User: What chemical problem does the site on this bacterial DUF86 domain-containing protein pose for a nanobody?

Target sequence: MKDYKIFLRHILTEAEVLERNSVNLRYDDFINNEILCRAFIRSLEIIGEAVKNIPDNIKEKYSDVEWKKLAGMRDKLIHHYFGIDYEMIWDAINRKIPQLKIQVERMIEKES

Starting nanobody: EVQLVESGGGLVQAGGSLRLSCVASGITIEFHLLAWYRQPPGNERDWVATIFSSLTFYADSVKGRFTVSRDNAKNTLYLQMNSLEPEDTATYYCWDNVTQIWGQGTLVTVSS

Reply: The site is mostly helical and mixes greasy side chains (V17, I35, L36, A39, F40, I46) with charged ones (E14, E16, R20, R38, R42) and the amide of N21. A binder must cover the nonpolar surface while accommodating its polar neighbors. All structures and binding effects here are computed, and none has been tested experimentally. Numbering runs sequentially along each chain, without an antibody scheme.

User: Each variant is compared with the parent, the best design so far. Would T50A in the binder's CDR2 compromise its hold?

Reply: Unlikely; the hold is predicted to tighten, and this becomes the parent. Threonine rests against target I35, whereas alanine only grazes it, and binder F57 gains contact with target R42. A smaller side chain may let the loop settle better.

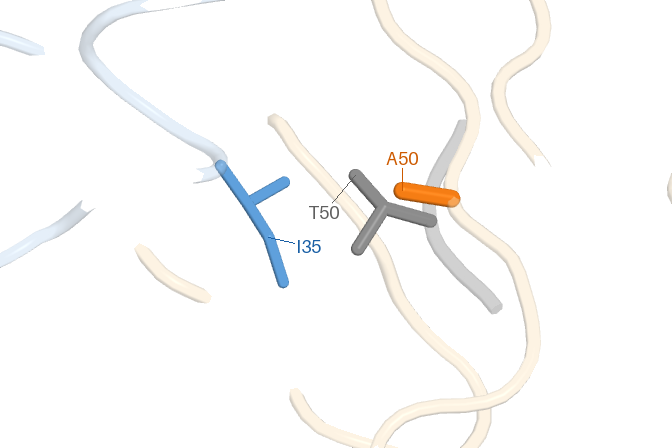
T50A beside target I35, with the old side chain gray, the new one orange and target residues blue. Here and below, any dashes link polar atoms that lie close in one sampled model; the text goes by what most predictions agree on, which may be fewer bonds.

User: Is S53D, also in CDR2, likely to harm binding?

Reply: Yes, likely harmful, so the parent stays. Serine hydrogen-bonds to target E14. Aspartate keeps the contact with target V17 but puts a negative charge beside that glutamate, probably repelling it.

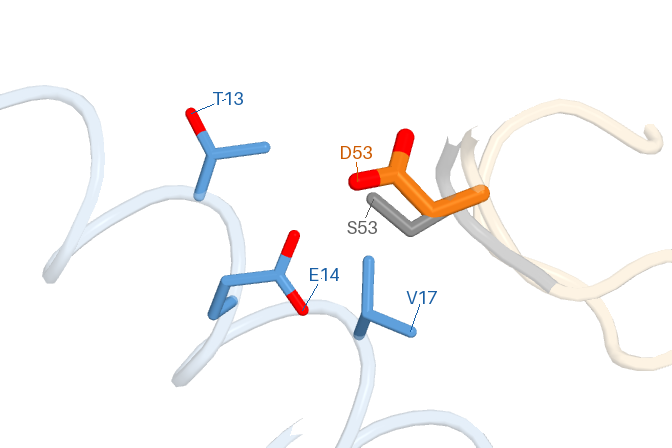
S53D with target T13, E14 and V17.

User: How does F31R in CDR1 alter the interaction?

Reply: The prediction is essentially unaltered, and F31 stays. Both side chains lie against target E16, V17 and R20, with a backbone hydrogen bond to N21. Arginine adds a salt bridge to E16, perhaps offset by the cost of shedding water.

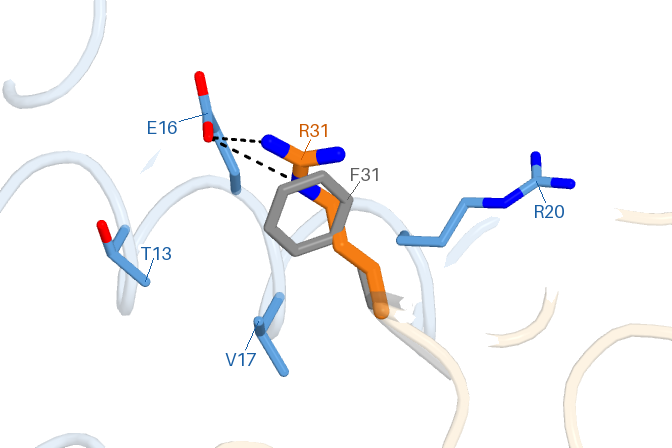
F31R with target E16, V17 and R20.

User: With L33R/F52W/L55K, would the binder hold more firmly?

Reply: No, far less firmly in the prediction, and all three are dropped. In the parent, L33 covers target I35 and L36, F52 covers V17, N21, A39 and F40, and L55 meets R42 and I46. The variant has no reliable bound structure. Added charge and bulk on this largely greasy surface could be responsible, but no single substitution can be blamed.

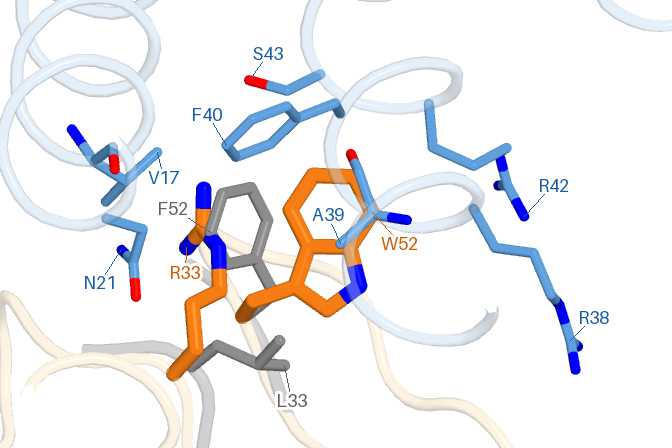
F52W and L33R laid onto the parent's pose, near target V17, N21, A39 and F40.

User: Does F31L leave affinity intact?

Reply: Predicted affinity actually rises, making T50A/F31L the parent. Leucine gives up target E16 and V17 but keeps R20 and the backbone bond to N21. Binder H32 gains a hydrogen bond to R20, while binder N97 loses one to N21. The smaller residue may seat CDR1 better.

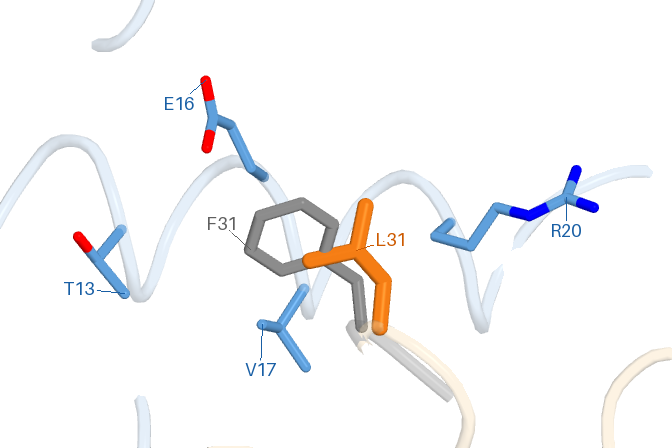
F31L with target E16, V17 and R20.

User: Would L33Y in CDR1 weaken the hold?

Reply: Unlikely; it probably stays the same, and the parent is kept. Tyrosine preserves the contacts with target N21, I35 and L36 and reaches A39. Binder F57 picks up I35, and binder N97 switches its hydrogen bonding from target N33 to N21, all without a clear net gain.

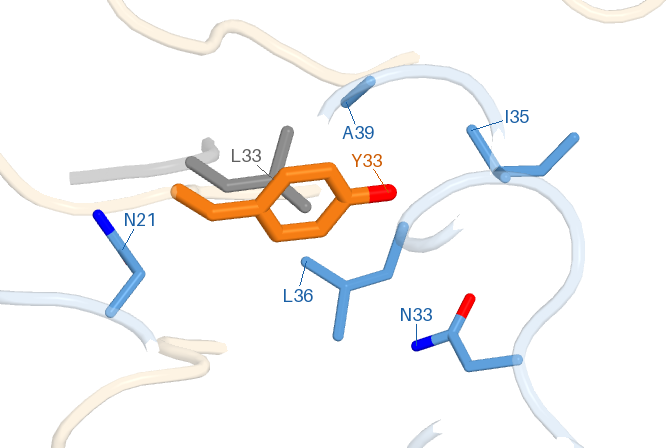
L33Y with target N21, I35, L36 and A39.

User: Is L33W/N97S/V98L likely to be harmful?

Reply: Yes, likely very harmful, so it is discarded. In the parent, L33 covers target I35 and L36, while in CDR3, N97 bonds to target N33 and V98 lies against R20 and N21. The variant cannot be placed with confidence. Crowding is plausible, but the three effects cannot be separated.

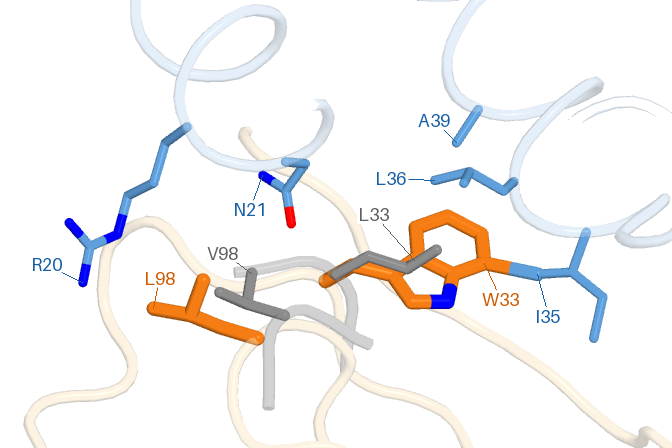
L33W and V98L near target R20, N21, I35 and L36.

User: What does F57E in CDR2 do to the interaction?

Reply: It is predicted to diminish it, so F57 stays. The ring lies across target R38, A39 and R42. Glutamate replaces that packing with a salt bridge to R42, apparently a poor trade. Arginines offer nonpolar stems and flat faces as well as charge.

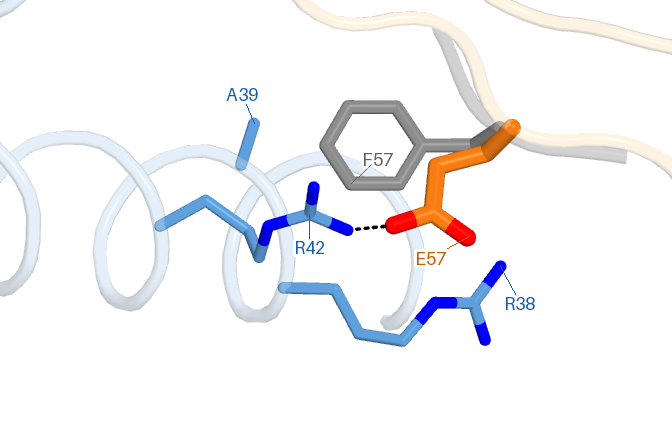
F57E with target R38, A39 and R42.

User: Would W95M in CDR3 give a firmer grip?

Reply: No, the modeled grip is about as firm, and the parent stands. Tryptophan only brushes target N33, and methionine makes no lasting contact. Binder H32 loses its hydrogen bond to target R20 at no evident cost.

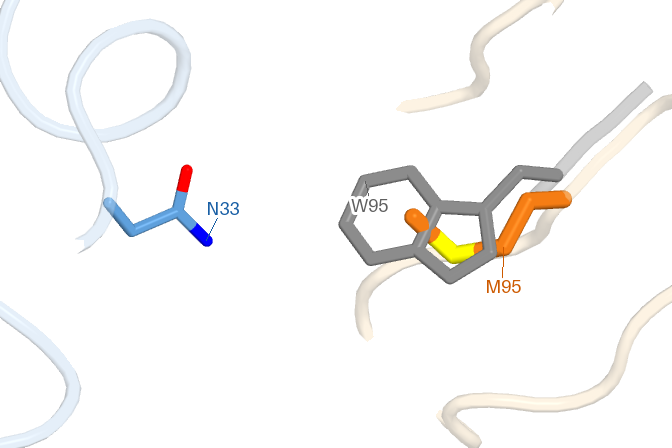
W95M near target N33.

User: Is affinity preserved with F57V?

Reply: No, predicted affinity drops sharply, and the variant is dropped. Valine scarcely reaches target R38 and loses A39 and R42. Binder L55 also leaves target I46, and the H32 and N97 hydrogen bonds disappear. Together with F57E, this suggests the position needs a broad ring, and being nonpolar is not enough.

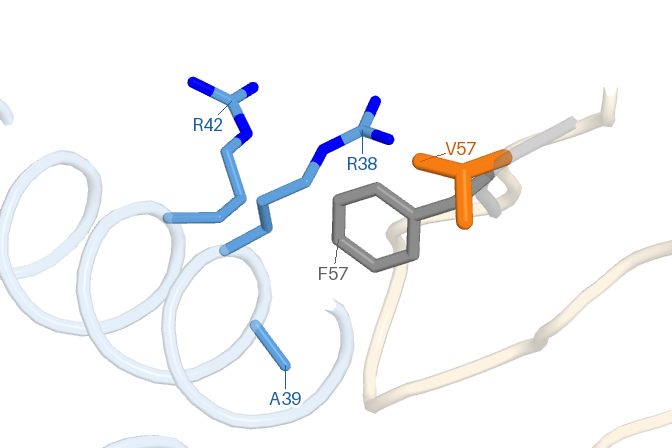
F57V with target R38, A39 and R42.

User: Would V98D compromise the hold?

Reply: Yes, probably severely, so valine stays. Aspartate forms a salt bridge with target R20 but abandons valine's packing against R20 and N21. The charge pair seemingly cannot repay the lost fit and the cost of dehydrating a carboxylate.

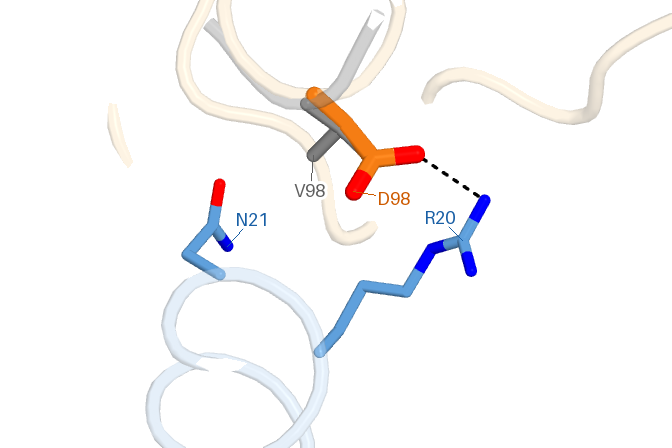
V98D with target R20 and N21.

User: Is N97M likely to hurt binding?

Reply: Yes, likely harmful, and it is not kept. Asparagine hydrogen-bonds to target N33, whereas methionine packs against N21 and L36 without such a bond. A small polar group seems better suited to lying between two target amides.

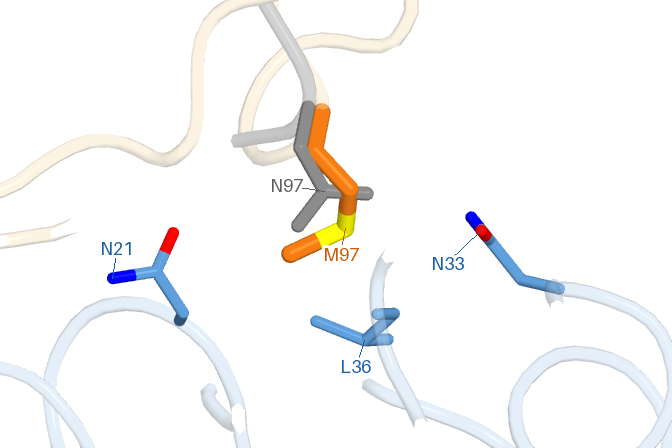
N97M with target N21, N33 and L36.

User: How does H32F in CDR1 change the interaction?

Reply: The modeled interaction is greatly diminished, so histidine stays. Both rings touch target R20, but phenylalanine cannot hydrogen-bond to it, and binder N97 loses its bond to target N33. Each bond also vanishes in a neutral variant, so the contacts do not explain so large a drop.

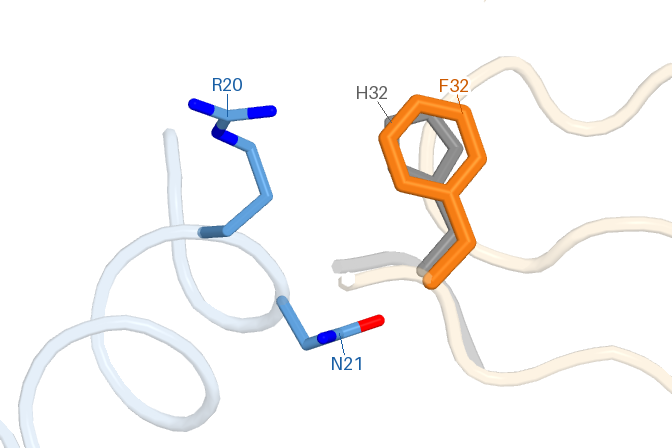
H32F with target R20 and N21.

User: Would the binder hold more firmly with Q100K in CDR3?

Reply: No, it is expected to hold about as before, and the parent is unchanged. Glutamine has no persistent contact, and lysine just skims target N33, so the position appears peripheral.

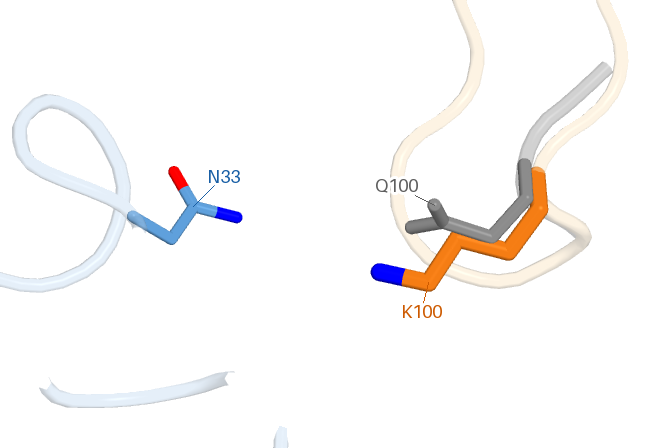
Q100K near target N33.

User: Does F52Q in CDR2 leave affinity intact?

Reply: No, predicted affinity falls, and the parent stays. Phenylalanine contacts target V17, L18, N21, A39 and F40. Glutamine keeps only V17 and A39, adding hydrogen bonds to S43 and the A39 backbone, while binder S53 slips off V17. The new bonds probably cannot replace the nonpolar cover.

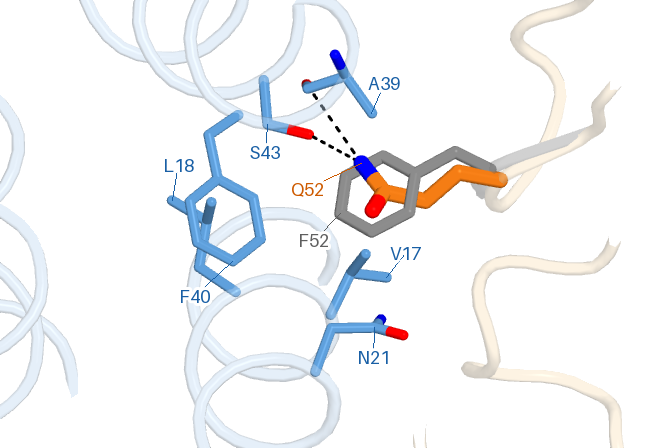
F52Q with target V17, L18, A39, F40 and S43.

User: Would L31A loosen the hold?

Reply: Yes, it likely would, so leucine stays. Alanine retains the backbone bond to target N21 but no longer reaches R20, and the hydrogen bonds from binder H32 to R20 and binder N97 to target N33 are lost. Phenylalanine, arginine and leucine all reach R20, suggesting that alanine is too short.

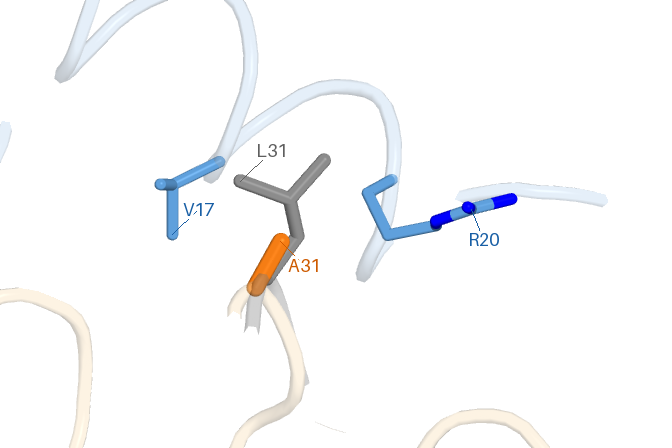
L31A with target V17 and R20.

User: Is L33Y/F52M/S53G likely to be harmful?

Reply: No, likely beneficial, and it becomes the parent. Tyrosine again adds target A39, with binder F57 gaining I35 and binder N97 switching to N21. Methionine keeps target V17, A39 and F40 but releases L18 and N21. Glycine gives up the E14 hydrogen bond and hardly touches V17. L33Y alone is neutral, so the flexible methionine and tiny glycine may help the tyrosine fit, but no single substitution can take the credit.

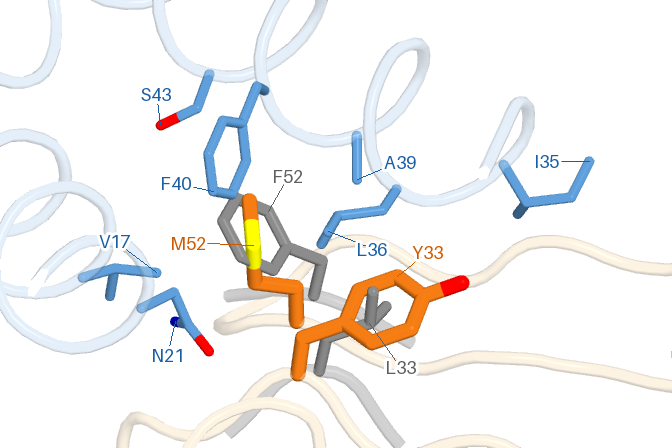
F52M and L33Y with target V17, I35, L36, A39 and F40.

User: Which design is best overall?

Reply: The one carrying F31L/L33Y/T50A/F52M/S53G. It is predicted to bind far better than the starting nanobody, with a confidently modeled interface.

Final sequence: EVQLVESGGGLVQAGGSLRLSCVASGITIELHYLAWYRQPPGNERDWVAAIMGSLTFYADSVKGRFTVSRDNAKNTLYLQMNSLEPEDTATYYCWDNVTQIWGQGTLVTVSS

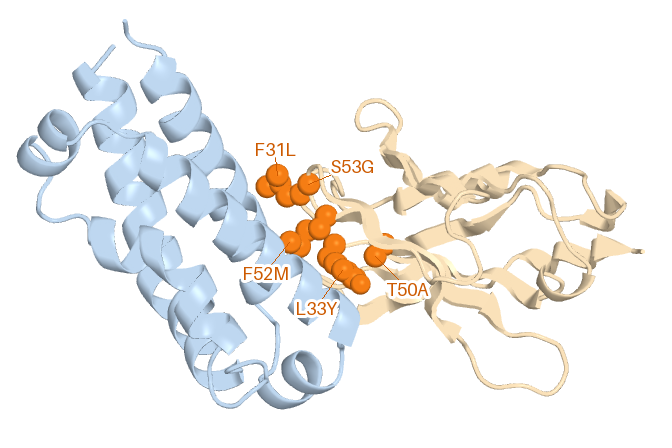
The final complex, with the target pale blue, the binder pale orange and side chains that differ from the start as orange spheres.

User: What does this target want from a binder?

Reply: The predictions favor nonpolar cover of its greasy surface. That means an aromatic ring at binder position 57 across target R38, A39 and R42, and a hydrophobic residue at 52 over V17, A39 and F40. Leucine or tyrosine at 33 covers target I35 and L36, alongside a small residue at 50. Binder W47 and L55 also pack against the target, though neither is varied alone.

Around target R20 and N21, the predictions favor leucine at 31, histidine at 32, asparagine at 97 and valine at 98, with the backbones of 31 and 33 bonding to N21. Positions 95 and 100 appear tolerant.

They disfavor a negative charge beside target E14, shrinking 57 or cutting 31 down to alanine, and replacing the polar side chains at 32 or 97 with greasy ones. They also disfavor trading packing for a salt bridge, since none of the new charge pairs improves predicted binding.